Student: The target is the KfrA N-terminal DNA-binding domain-containing protein from Diaphorobacter sp. J5-51, with this sequence: MTGKLEKHTHVDAGIQATLRARMPIEAPRKEKTRLAASLLFFEHGIYPSAKVVLAYTQQGSLTDINRDLHEFWQELRDKARVRLDAPYLPQELQDGFADALGRMWELSVTNARACFEAERLDAQNEVARAQRSQIEAERMAREMSSRLQLLDAEMHQERERREIAEKLLAGC

The starting design is a 68-residue minibinder: SIAALKKFLRDLKKLKPKIEAALKEIADSDDSDDDDIEGLRAMLRIIRAMIRVSERMIKEEEEEERRS

This is the structural model for those sequences.
């Protein structure tokens, strides 16, 4: 047990305090993700994985946050776009930057794929549980139908006993 | 891997001064477009962040290898 807590996602109290000061209480999840990712990446040199971001925002699922981070990286790419007719920025520099950002993006995609796979397995397990519940419900329905048939037969027998007894009293 | 991260960091460190030079050249120009200046400044912010992230990841990976 000792030492194992050092391997989990660590939340820095100073970073968290800064985030809380900048983040509106009523902000939607996407805006919270963007603010946390920006603070971690630009101000603290921390790769903003979905797991780390969730540890700071404490809102949403890893799948939701991976989607938000996808948009975060796209926004960075869009902000750094320079016009094609800018002769002072050689095409080699634009290509080099795009390549570097793409390689950083690949880290985000790899994390998203791992989270998506886990969520897919959970969904498969939920489907299997629902199927077992359906089978049990169908079994119970068959038992109830059989029981109704038995009760109907008992009611028929009692009706016949009553009719016989009534005929015996009348003919007597 | 550590080797791939170190190569990536070297590539970033080569790219950074080229972007700094481009930004200095456009800042000295009387006909420069403010959108292009903002774009170059955004590139530089992002490159600096990627360098810091890469350096941290390399340091953390080297620490993990020393422990195992």
């Amino acid at each position: 047990m000792t030492g194992k807590l050092e391997k989990h996602t660590h939340v820095d109290a100073g970073i968290q305090a800064t985030l809380r000061a900048r983040m509106p209480i009523e902000a939607p999840r996407k805006e919270k993700t963007r603010l946390a990712a920006s603070l971690l990446f630009f101000e603290h040199g921390i790769y903003p994985s979905a797991k780390v971001v969730l540890a700071y925002t404490q809102q949403g699922s890893l799948t939701d946050i991976n989607r938000d981070l996808h948009e975060f990286w796209q926004e960075l790419r869009d902000k750094a776009r320079v016009r094609l007719d800018a002769p002072y920025l050689p095409q080699e520099l634009q290509d080099g930057f795009a390549d570097a950002l793409g390689r950083m993006w690949e880290l985000s995609v790899t994390n998203a794929r791992a989270c998506f796979e886990a969520e897919r397995l959970d969904a498969q397990n939920e489907v299997a549980r629902a199927q077992r519940s359906q089978i049990e419900a169908e079994r119970m329905a068959r038992e109830m139908s059989s029981r109704l048939q038995l009760l109907d037969a008992e009611m028929h027998q009692e009706r016949e006993r009553r009719e016989i007894a009534e005929k015996l009293l009348a003919g007597c | 891997s550590i080797a791939a991260l170190k190569k990536f960091l070297r590539d970033l460190k080569k790219l950074k001064p080229k972007i700094e030079a481009a930004l200095k050249e456009i800042a000295d120009s009387d006909d420069s477009d403010d959108d292009d200046i903002e774009g170059l400044r955004a590139m530089l912010r992002i490159i600096r962040a990627m360098i810091r992230v890469s350096e941290r990841m390399i340091k953390e990976e080297e620490e993990e290898e020393r422990r195992s």

Where do they meet?

Tutor: Every structure and binding effect here is predicted rather than measured. The binder's first two helices cover a largely nonpolar target surface that includes Phe41, Phe42, Leu76, Leu93, Phe97, Ala100 and Met104. Target loops around Gly45 and from Arg81 to Leu89 border it. Each variant is compared with the template, the best design so far, and every change is in the binder.

Student: Leu15, in helix 1, rests on target Leu93, Gly96 and Phe97. What does Leu15→Phe do?

Tutor: The ranking is about the same, so the template stays. Phenylalanine meets the same three residues, suggesting that the ring fits but adds little.

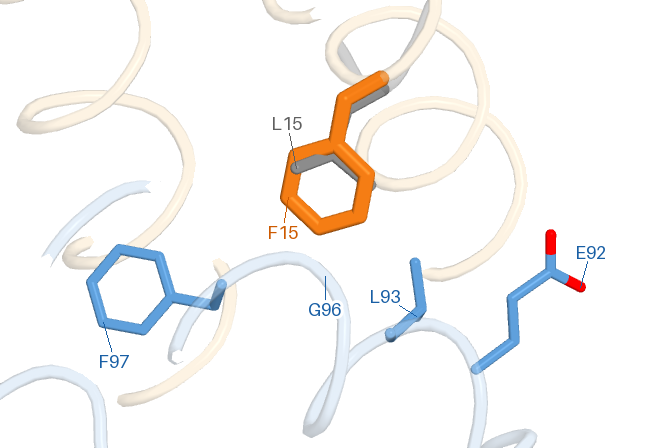
Leu15→Phe beside target Leu93, Gly96 and Phe97, with the old side chain gray, the new one orange and target residues blue. Each close-up shows one of several predicted models, with close polar atoms joined by dashes; some don't hold up in repeat predictions, and the text doesn't count them.

Student: In helix 2, Arg52 hydrogen-bonds to the backbone of target Phe42 and Glu43 and lies against His44 and Gly45. And Arg52→Lys?

Tutor: It ranks better and becomes the template. Lysine keeps the positive charge but touches only Gly45, while binder Ile46 gains target Phe41. That extra packing may help, though the contacts don't fully explain a gain that comes with lost hydrogen bonds.

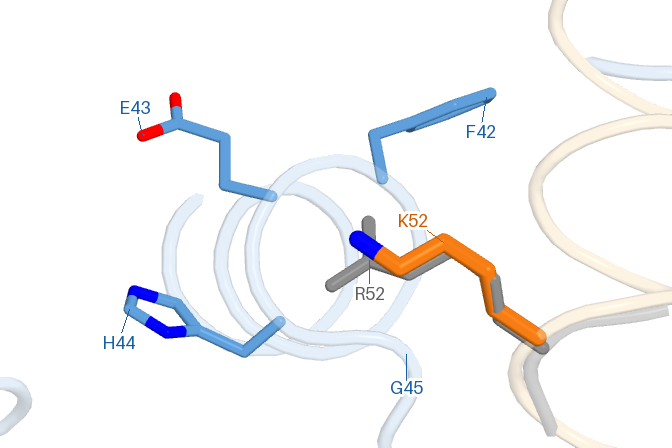
Arg52→Lys near target Phe42, Glu43, His44 and Gly45.

Student: Also in helix 2, Arg45 touches target Phe42, and Ile46 touches Phe41, Phe42, Leu76 and Phe97. What about Arg45→Val with Ile46→Val?

Tutor: The modelled interface deteriorates sharply. Val45 still meets Phe42, but Val46 loses Phe41 and Leu76, and binder Asp36 loses its salt bridge to target Arg83. The shorter Val46 may underfill a nonpolar pocket, though either change could be responsible.

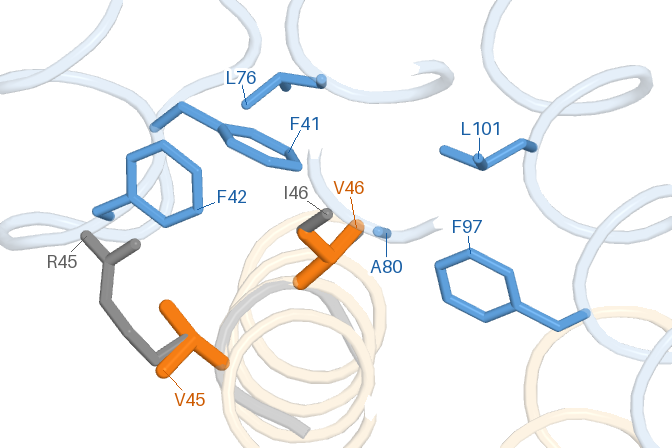
Arg45→Val and Ile46→Val with target Phe41, Phe42, Leu76 and Phe97.

Student: Asp36, early in helix 2, has that salt bridge, hydrogen bonds to target Tyr88 and the Arg83 backbone, and packing against Val82 and Tyr88. How does Asp36→Glu fare?

Tutor: It comes out far behind in the prediction. Only the Tyr88 packing survives, and binder Asp33 also loses its salt bridge to Arg83. The charge is unchanged, so the extra methylene probably carries the carboxylate past its partners.

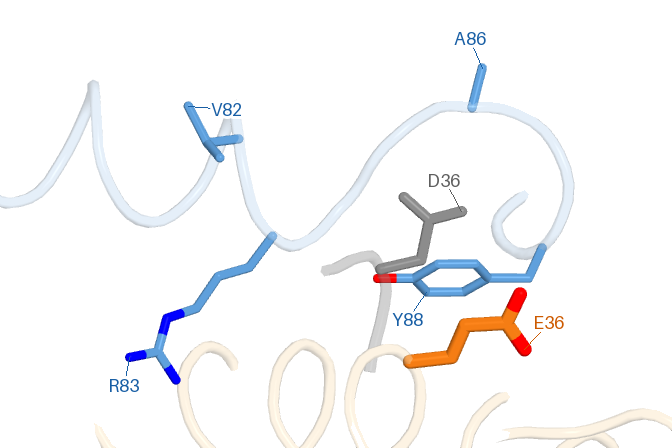
Asp36→Glu beside target Val82, Arg83 and Tyr88.

Student: Gly39 in helix 2 grazes target residues Lys79 to Val82, while Glu64 has no lasting target contact. Suppose we combine Gly39→Phe and Glu64→Ala?

Tutor: The pair is strongly disfavored by the calculation. Phe39 reaches target Leu84 and Ala64 makes no steady contact. Binder Arg56 gains backbone hydrogen bonds to target His44 and Gly45, but binder Ala42 loses target Lys79 and Ala80, and the Asp33 bridge goes. The ring may push the loop away, although this pair cannot establish that.

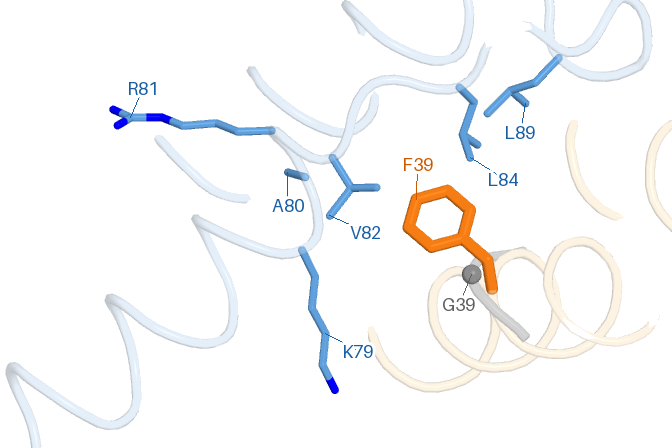
Gly39→Phe near target Lys79, Ala80, Val82 and Leu84.

Student: Further along helix 2, Met50 sits against target Phe41, Ala100 and Met104, and Met57 against Leu107. What happens with Met50→Leu and Met57→Ile?

Tutor: That variant ranks far worse. Leu50 loses Ala100, and Ile57 has no stable partner. Binder Lys18 trades packing on target Leu93 for a salt bridge to Glu92, and the Asp36 bridge disappears. Either branched side chain might fit less well than flexible methionine.

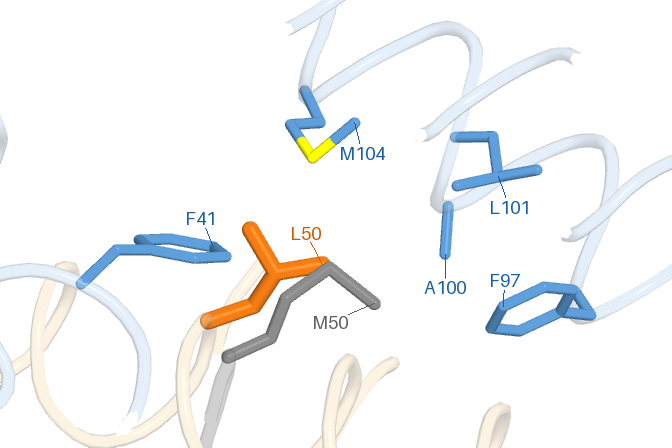
Met50→Leu with target Phe41, Ala100 and Met104.

Student: Arg56, late in helix 2, lies on target Ile46. What of Arg56→Gln?

Tutor: This is expected to hurt. Glutamine only brushes target Gly45, and binder Asp36 stops packing against target Tyr88. Arginine's length probably lets it reach Ile46.

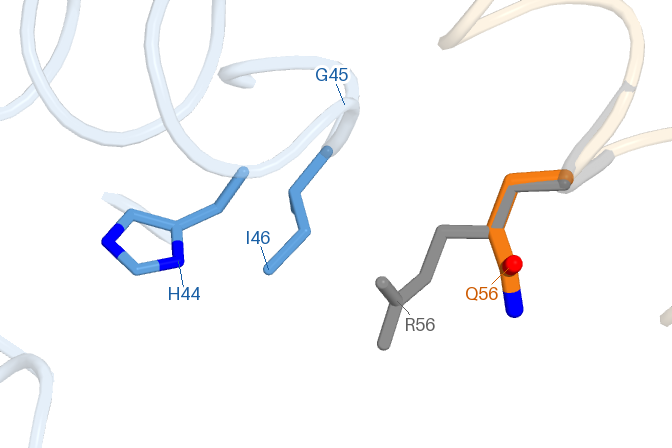
Arg56→Gln near target His44, Gly45 and Ile46.

Student: Lys18 in helix 1 touches target Leu93, and Met50 has its Phe41, Ala100 and Met104 contacts. How do Lys18→Asp and Met50→Phe do together?

Tutor: They fall far behind, and the prediction cannot place the binder reliably, so there are no new contacts to read. Aspartate might repel target Glu92, or the rigid ring might crowd the surface, but both are guesses.

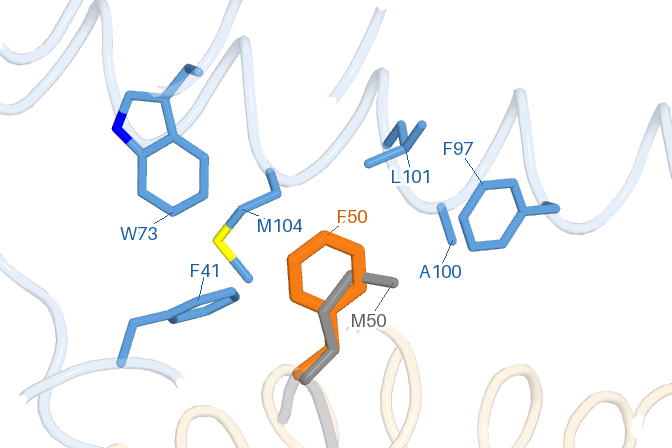
Met50→Phe among target Phe41, Phe97, Ala100 and Met104.

Student: Ala49 in helix 2 nestles against target Phe41 and Phe42. What if Ala49→Leu accompanies Met50→Leu, next door on Phe41, Ala100 and Met104?

Tutor: The calculation heavily disfavors it, again leaving the binding arrangement uncertain. Leucine may be too bulky where alanine meets two rings, but the change at 50 could also contribute.

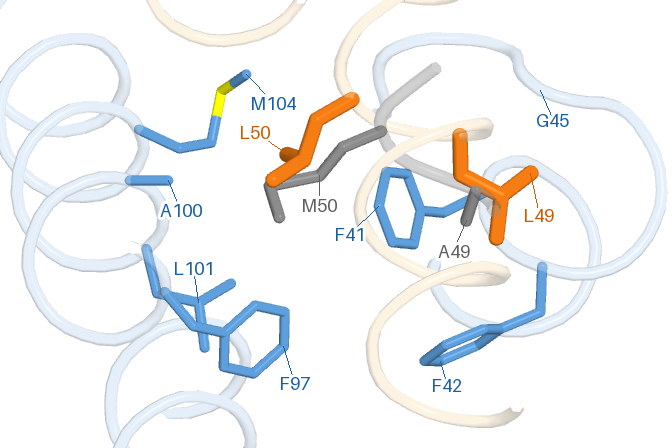
Ala49→Leu and Met50→Leu with target Phe41, Phe42, Ala100 and Met104.

Student: Binder Ala42, in helix 2, contacts target Lys79 and Ala80. How about Ala42→Trp?

Tutor: It comes out roughly level in the prediction and is not kept. Tryptophan retains both contacts and adds target Phe42, while binder Lys18 pairs with target Glu92. There seems to be room here, but more contact need not mean a better rank.

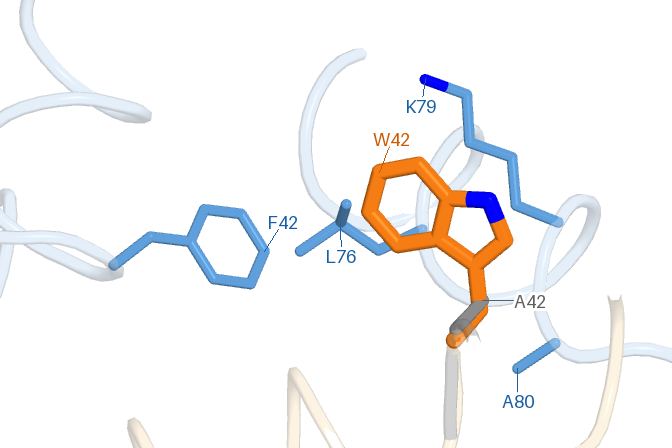
Ala42→Trp beside target Phe42, Lys79 and Ala80.

Student: Gly39 skims target Lys79 to Val82, and Lys52 rests on target Gly45. What do Gly39→Gln and Lys52→Ser give?

Tutor: The modelled interface deteriorates. Gln39 hydrogen-bonds to the Lys79 backbone, but Ser52 scarcely reaches Gly45. Binder Ala42 loses target Lys79 and Ala80, and binder Met43 loses target Val82. Crowding at 39 or lost reach at 52 could outweigh the new bond.

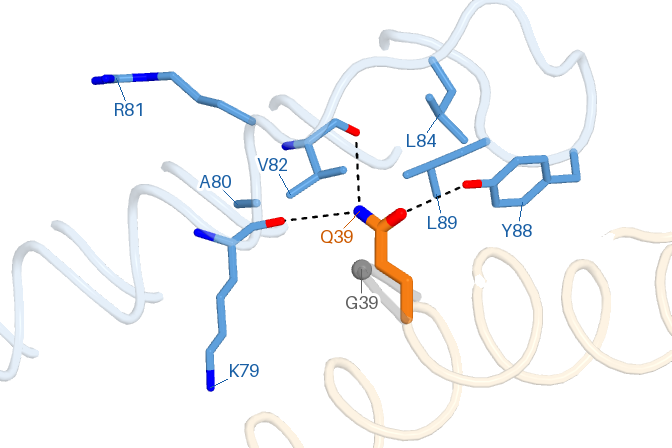
Gly39→Gln near target Lys79, Ala80, Arg81 and Val82.

Student: Take Ala42, on target Lys79 and Ala80, and Met50, on Phe41, Ala100 and Met104. What about Ala42→Lys with Met50→Leu?

Tutor: Together they are expected to hurt badly. Lys42 hardly touches Lys79, Leu50 again misses Ala100, and binder Leu15 loses target Phe97. Tryptophan was tolerated at 42, so like charge near Lys79 is a likelier problem than size. Leu50 recurs in poorly ranked variants, but always with another change.

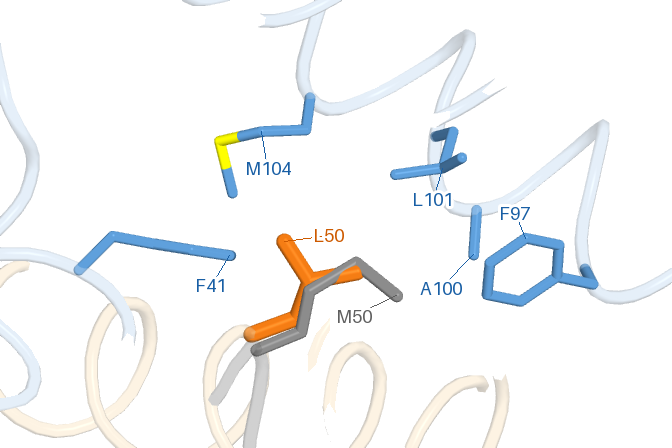
Met50→Leu against target Phe41, Ala100 and Met104.

Student: And Gly39→Phe alone, where glycine lightly touches target Lys79 to Val82?

Tutor: It ranks much worse, so this change needs no help from Glu64→Ala to do damage. The ring now meets target Ala80 and Arg83, while binder Ala42 again loses its partners and Asp33 its bridge. Glutamine at 39 coincided with the same Ala42 losses, suggesting that glycine lets the helix approach closely.

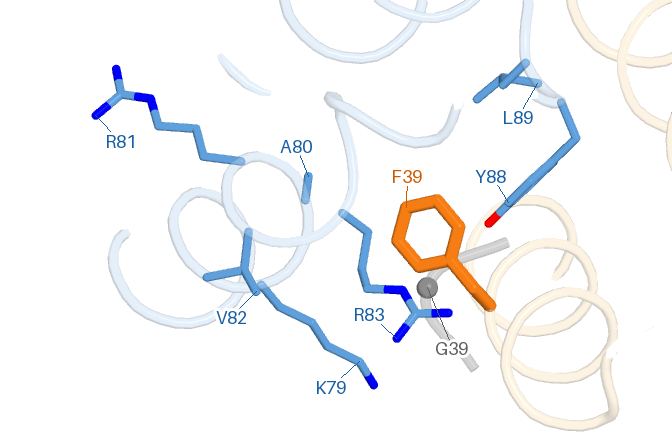
Gly39→Phe beside target Lys79, Ala80 and Arg83.

Student: Val53 in helix 2 is surrounded by target Phe41, Gly45, Ile46, Tyr47 and Met104. What does Val53→Asn do?

Tutor: The modelled interface deteriorates greatly. Asparagine hydrogen-bonds to the Phe41 and Tyr47 backbone but stops packing on Tyr47 and Met104. Farther off, binder Asp33 and Asp36 both lose their bridges to target Arg83. The new bonds probably cannot repay the cost of burying a polar amide among nonpolar residues.

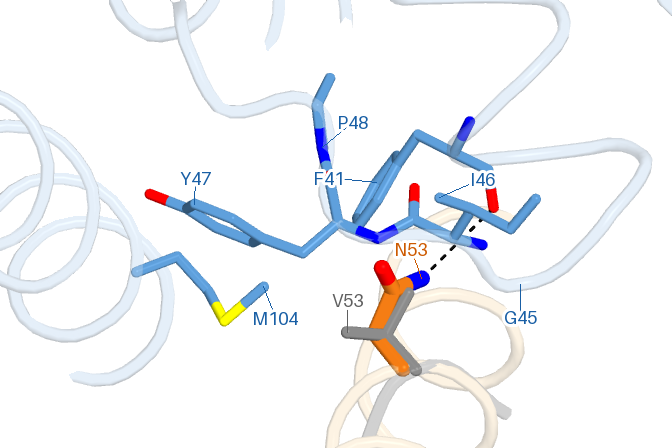
Val53→Asn with target Phe41, Gly45, Ile46, Tyr47 and Met104.

Student: Leu15 covers target Leu93, Gly96 and Phe97, and binder Ile46 meets Phe41, Phe42, Leu76 and Phe97. How does Leu15→Gly with Ile46→Val compare?

Tutor: It lands far behind in the prediction, with no dependable placement on the target. Both changes remove nonpolar bulk near Phe97, and glycine may also destabilize helix 1. Their shares cannot be separated.

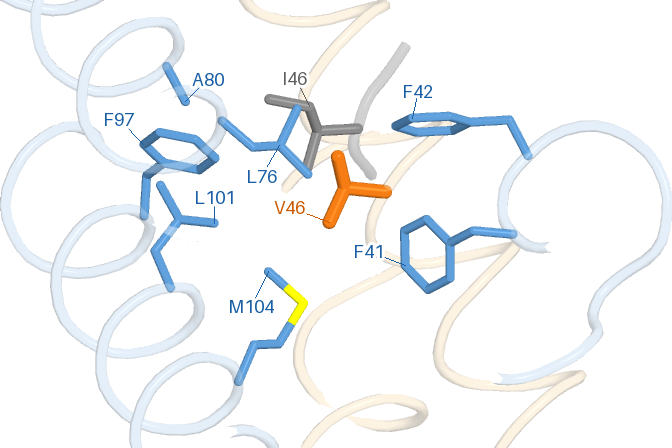
Ile46→Val among target Phe41, Phe42, Leu76 and Phe97.

Student: Ala22 in helix 1 only just reaches target Tyr88 and Leu89. And Ala22→Ile?

Tutor: The ranking hardly moves, and the template stays. Isoleucine settles against both residues, and binder Met57 gains target Tyr47. The contacts don't explain why this brings no advantage.

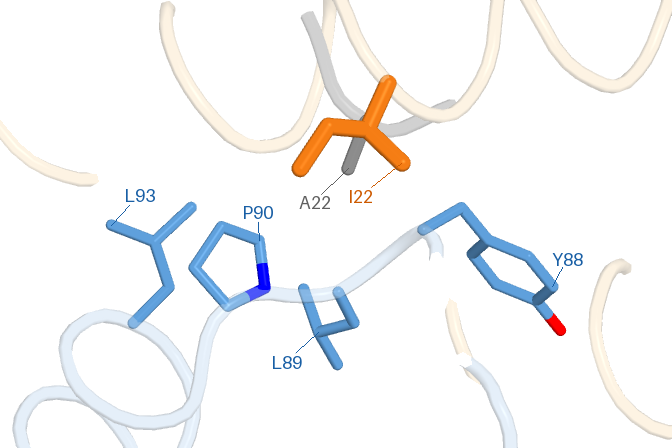
Ala22→Ile beside target Tyr88 and Leu89.

Student: Met50 lies on target Phe41, Ala100 and Met104, while Glu60 in helix 2 has no regular target partner. What about Met50→Ile with Glu60→Asp?

Tutor: This variant is favored by the calculation and becomes the template, with Lys52 retained. Ile50 keeps all three contacts, and Asp60 stays clear of the target. Binder Lys18 gains target Glu92 and Met57 gains Tyr47, though Leu15 loses Phe97. Isoleucine branches nearer the backbone than leucine and may fit better, since it keeps Ala100, but neither change is isolated.

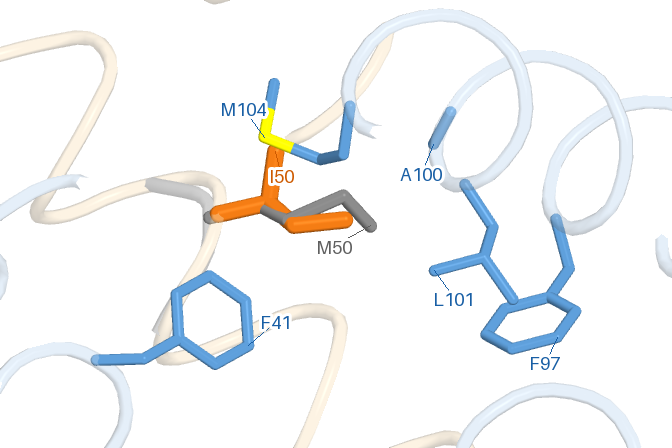
Met50→Ile with target Phe41, Ala100 and Met104.

Student: Ala49 touches target Phe41 and Phe42. Arg56 now hydrogen-bonds to the target Gly45 backbone as well as lying on Ile46. What do Ala49→Met and Arg56→Ala do?

Tutor: They rank far worse, and no trustworthy complex emerges. Methionine may crowd the rings, as leucine might at 49, while alanine lacks arginine's reach, as glutamine seems to at 56. Either could account for it.

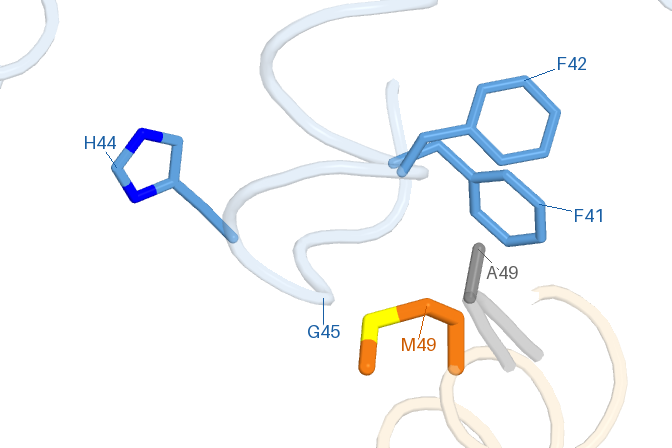
Ala49→Met near target Phe41, Phe42 and Gly45.

Student: Which design is best overall?

Tutor: The one carrying Arg52→Lys, Met50→Ile and Glu60→Asp. It ranks better than the start, and its interface is predicted with confidence: SIAALKKFLRDLKKLKPKIEAALKEIADSDDSDDDDIEGLRAMLRIIRAIIKVSERMIKDEEEEERRS

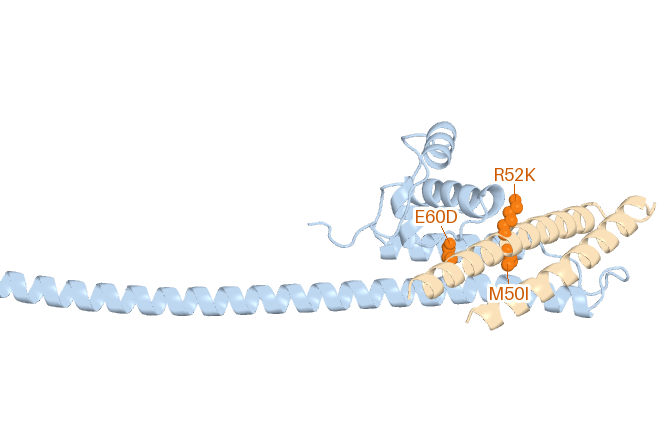
The final complex, with the target pale blue, the binder pale orange and side chains that differ from the start as orange spheres.

Student: So what does this target want from a binder?

Tutor: The predictions favor a closely fitted nonpolar face on helix 2. Binder Ile46, Ile50 and Val53 cover the surface around target Phe41, while Met43 and Ile47 meet Phe97. Helix 1 adds Phe8 and Leu15, and phenylalanine also serves at 15. Glycine is favored at 39, and alanine appears to suit 49, although larger residues there appear only in paired changes.

At the edges, the predictions favor short, acidic Asp36 by the target's Arg83–Tyr88 loop, with Lys52 and long Arg56 by target Gly45. Positions 22 and 42 accept more nonpolar bulk without a predicted gain.

The calculation argues against phenylalanine at 39, glutamate at 36, asparagine at 53 and glutamine at 56. Less certainly, since the evidence comes from pairs, it argues against trimming 15 or 46, lysine at 42, and leucine or phenylalanine at 50.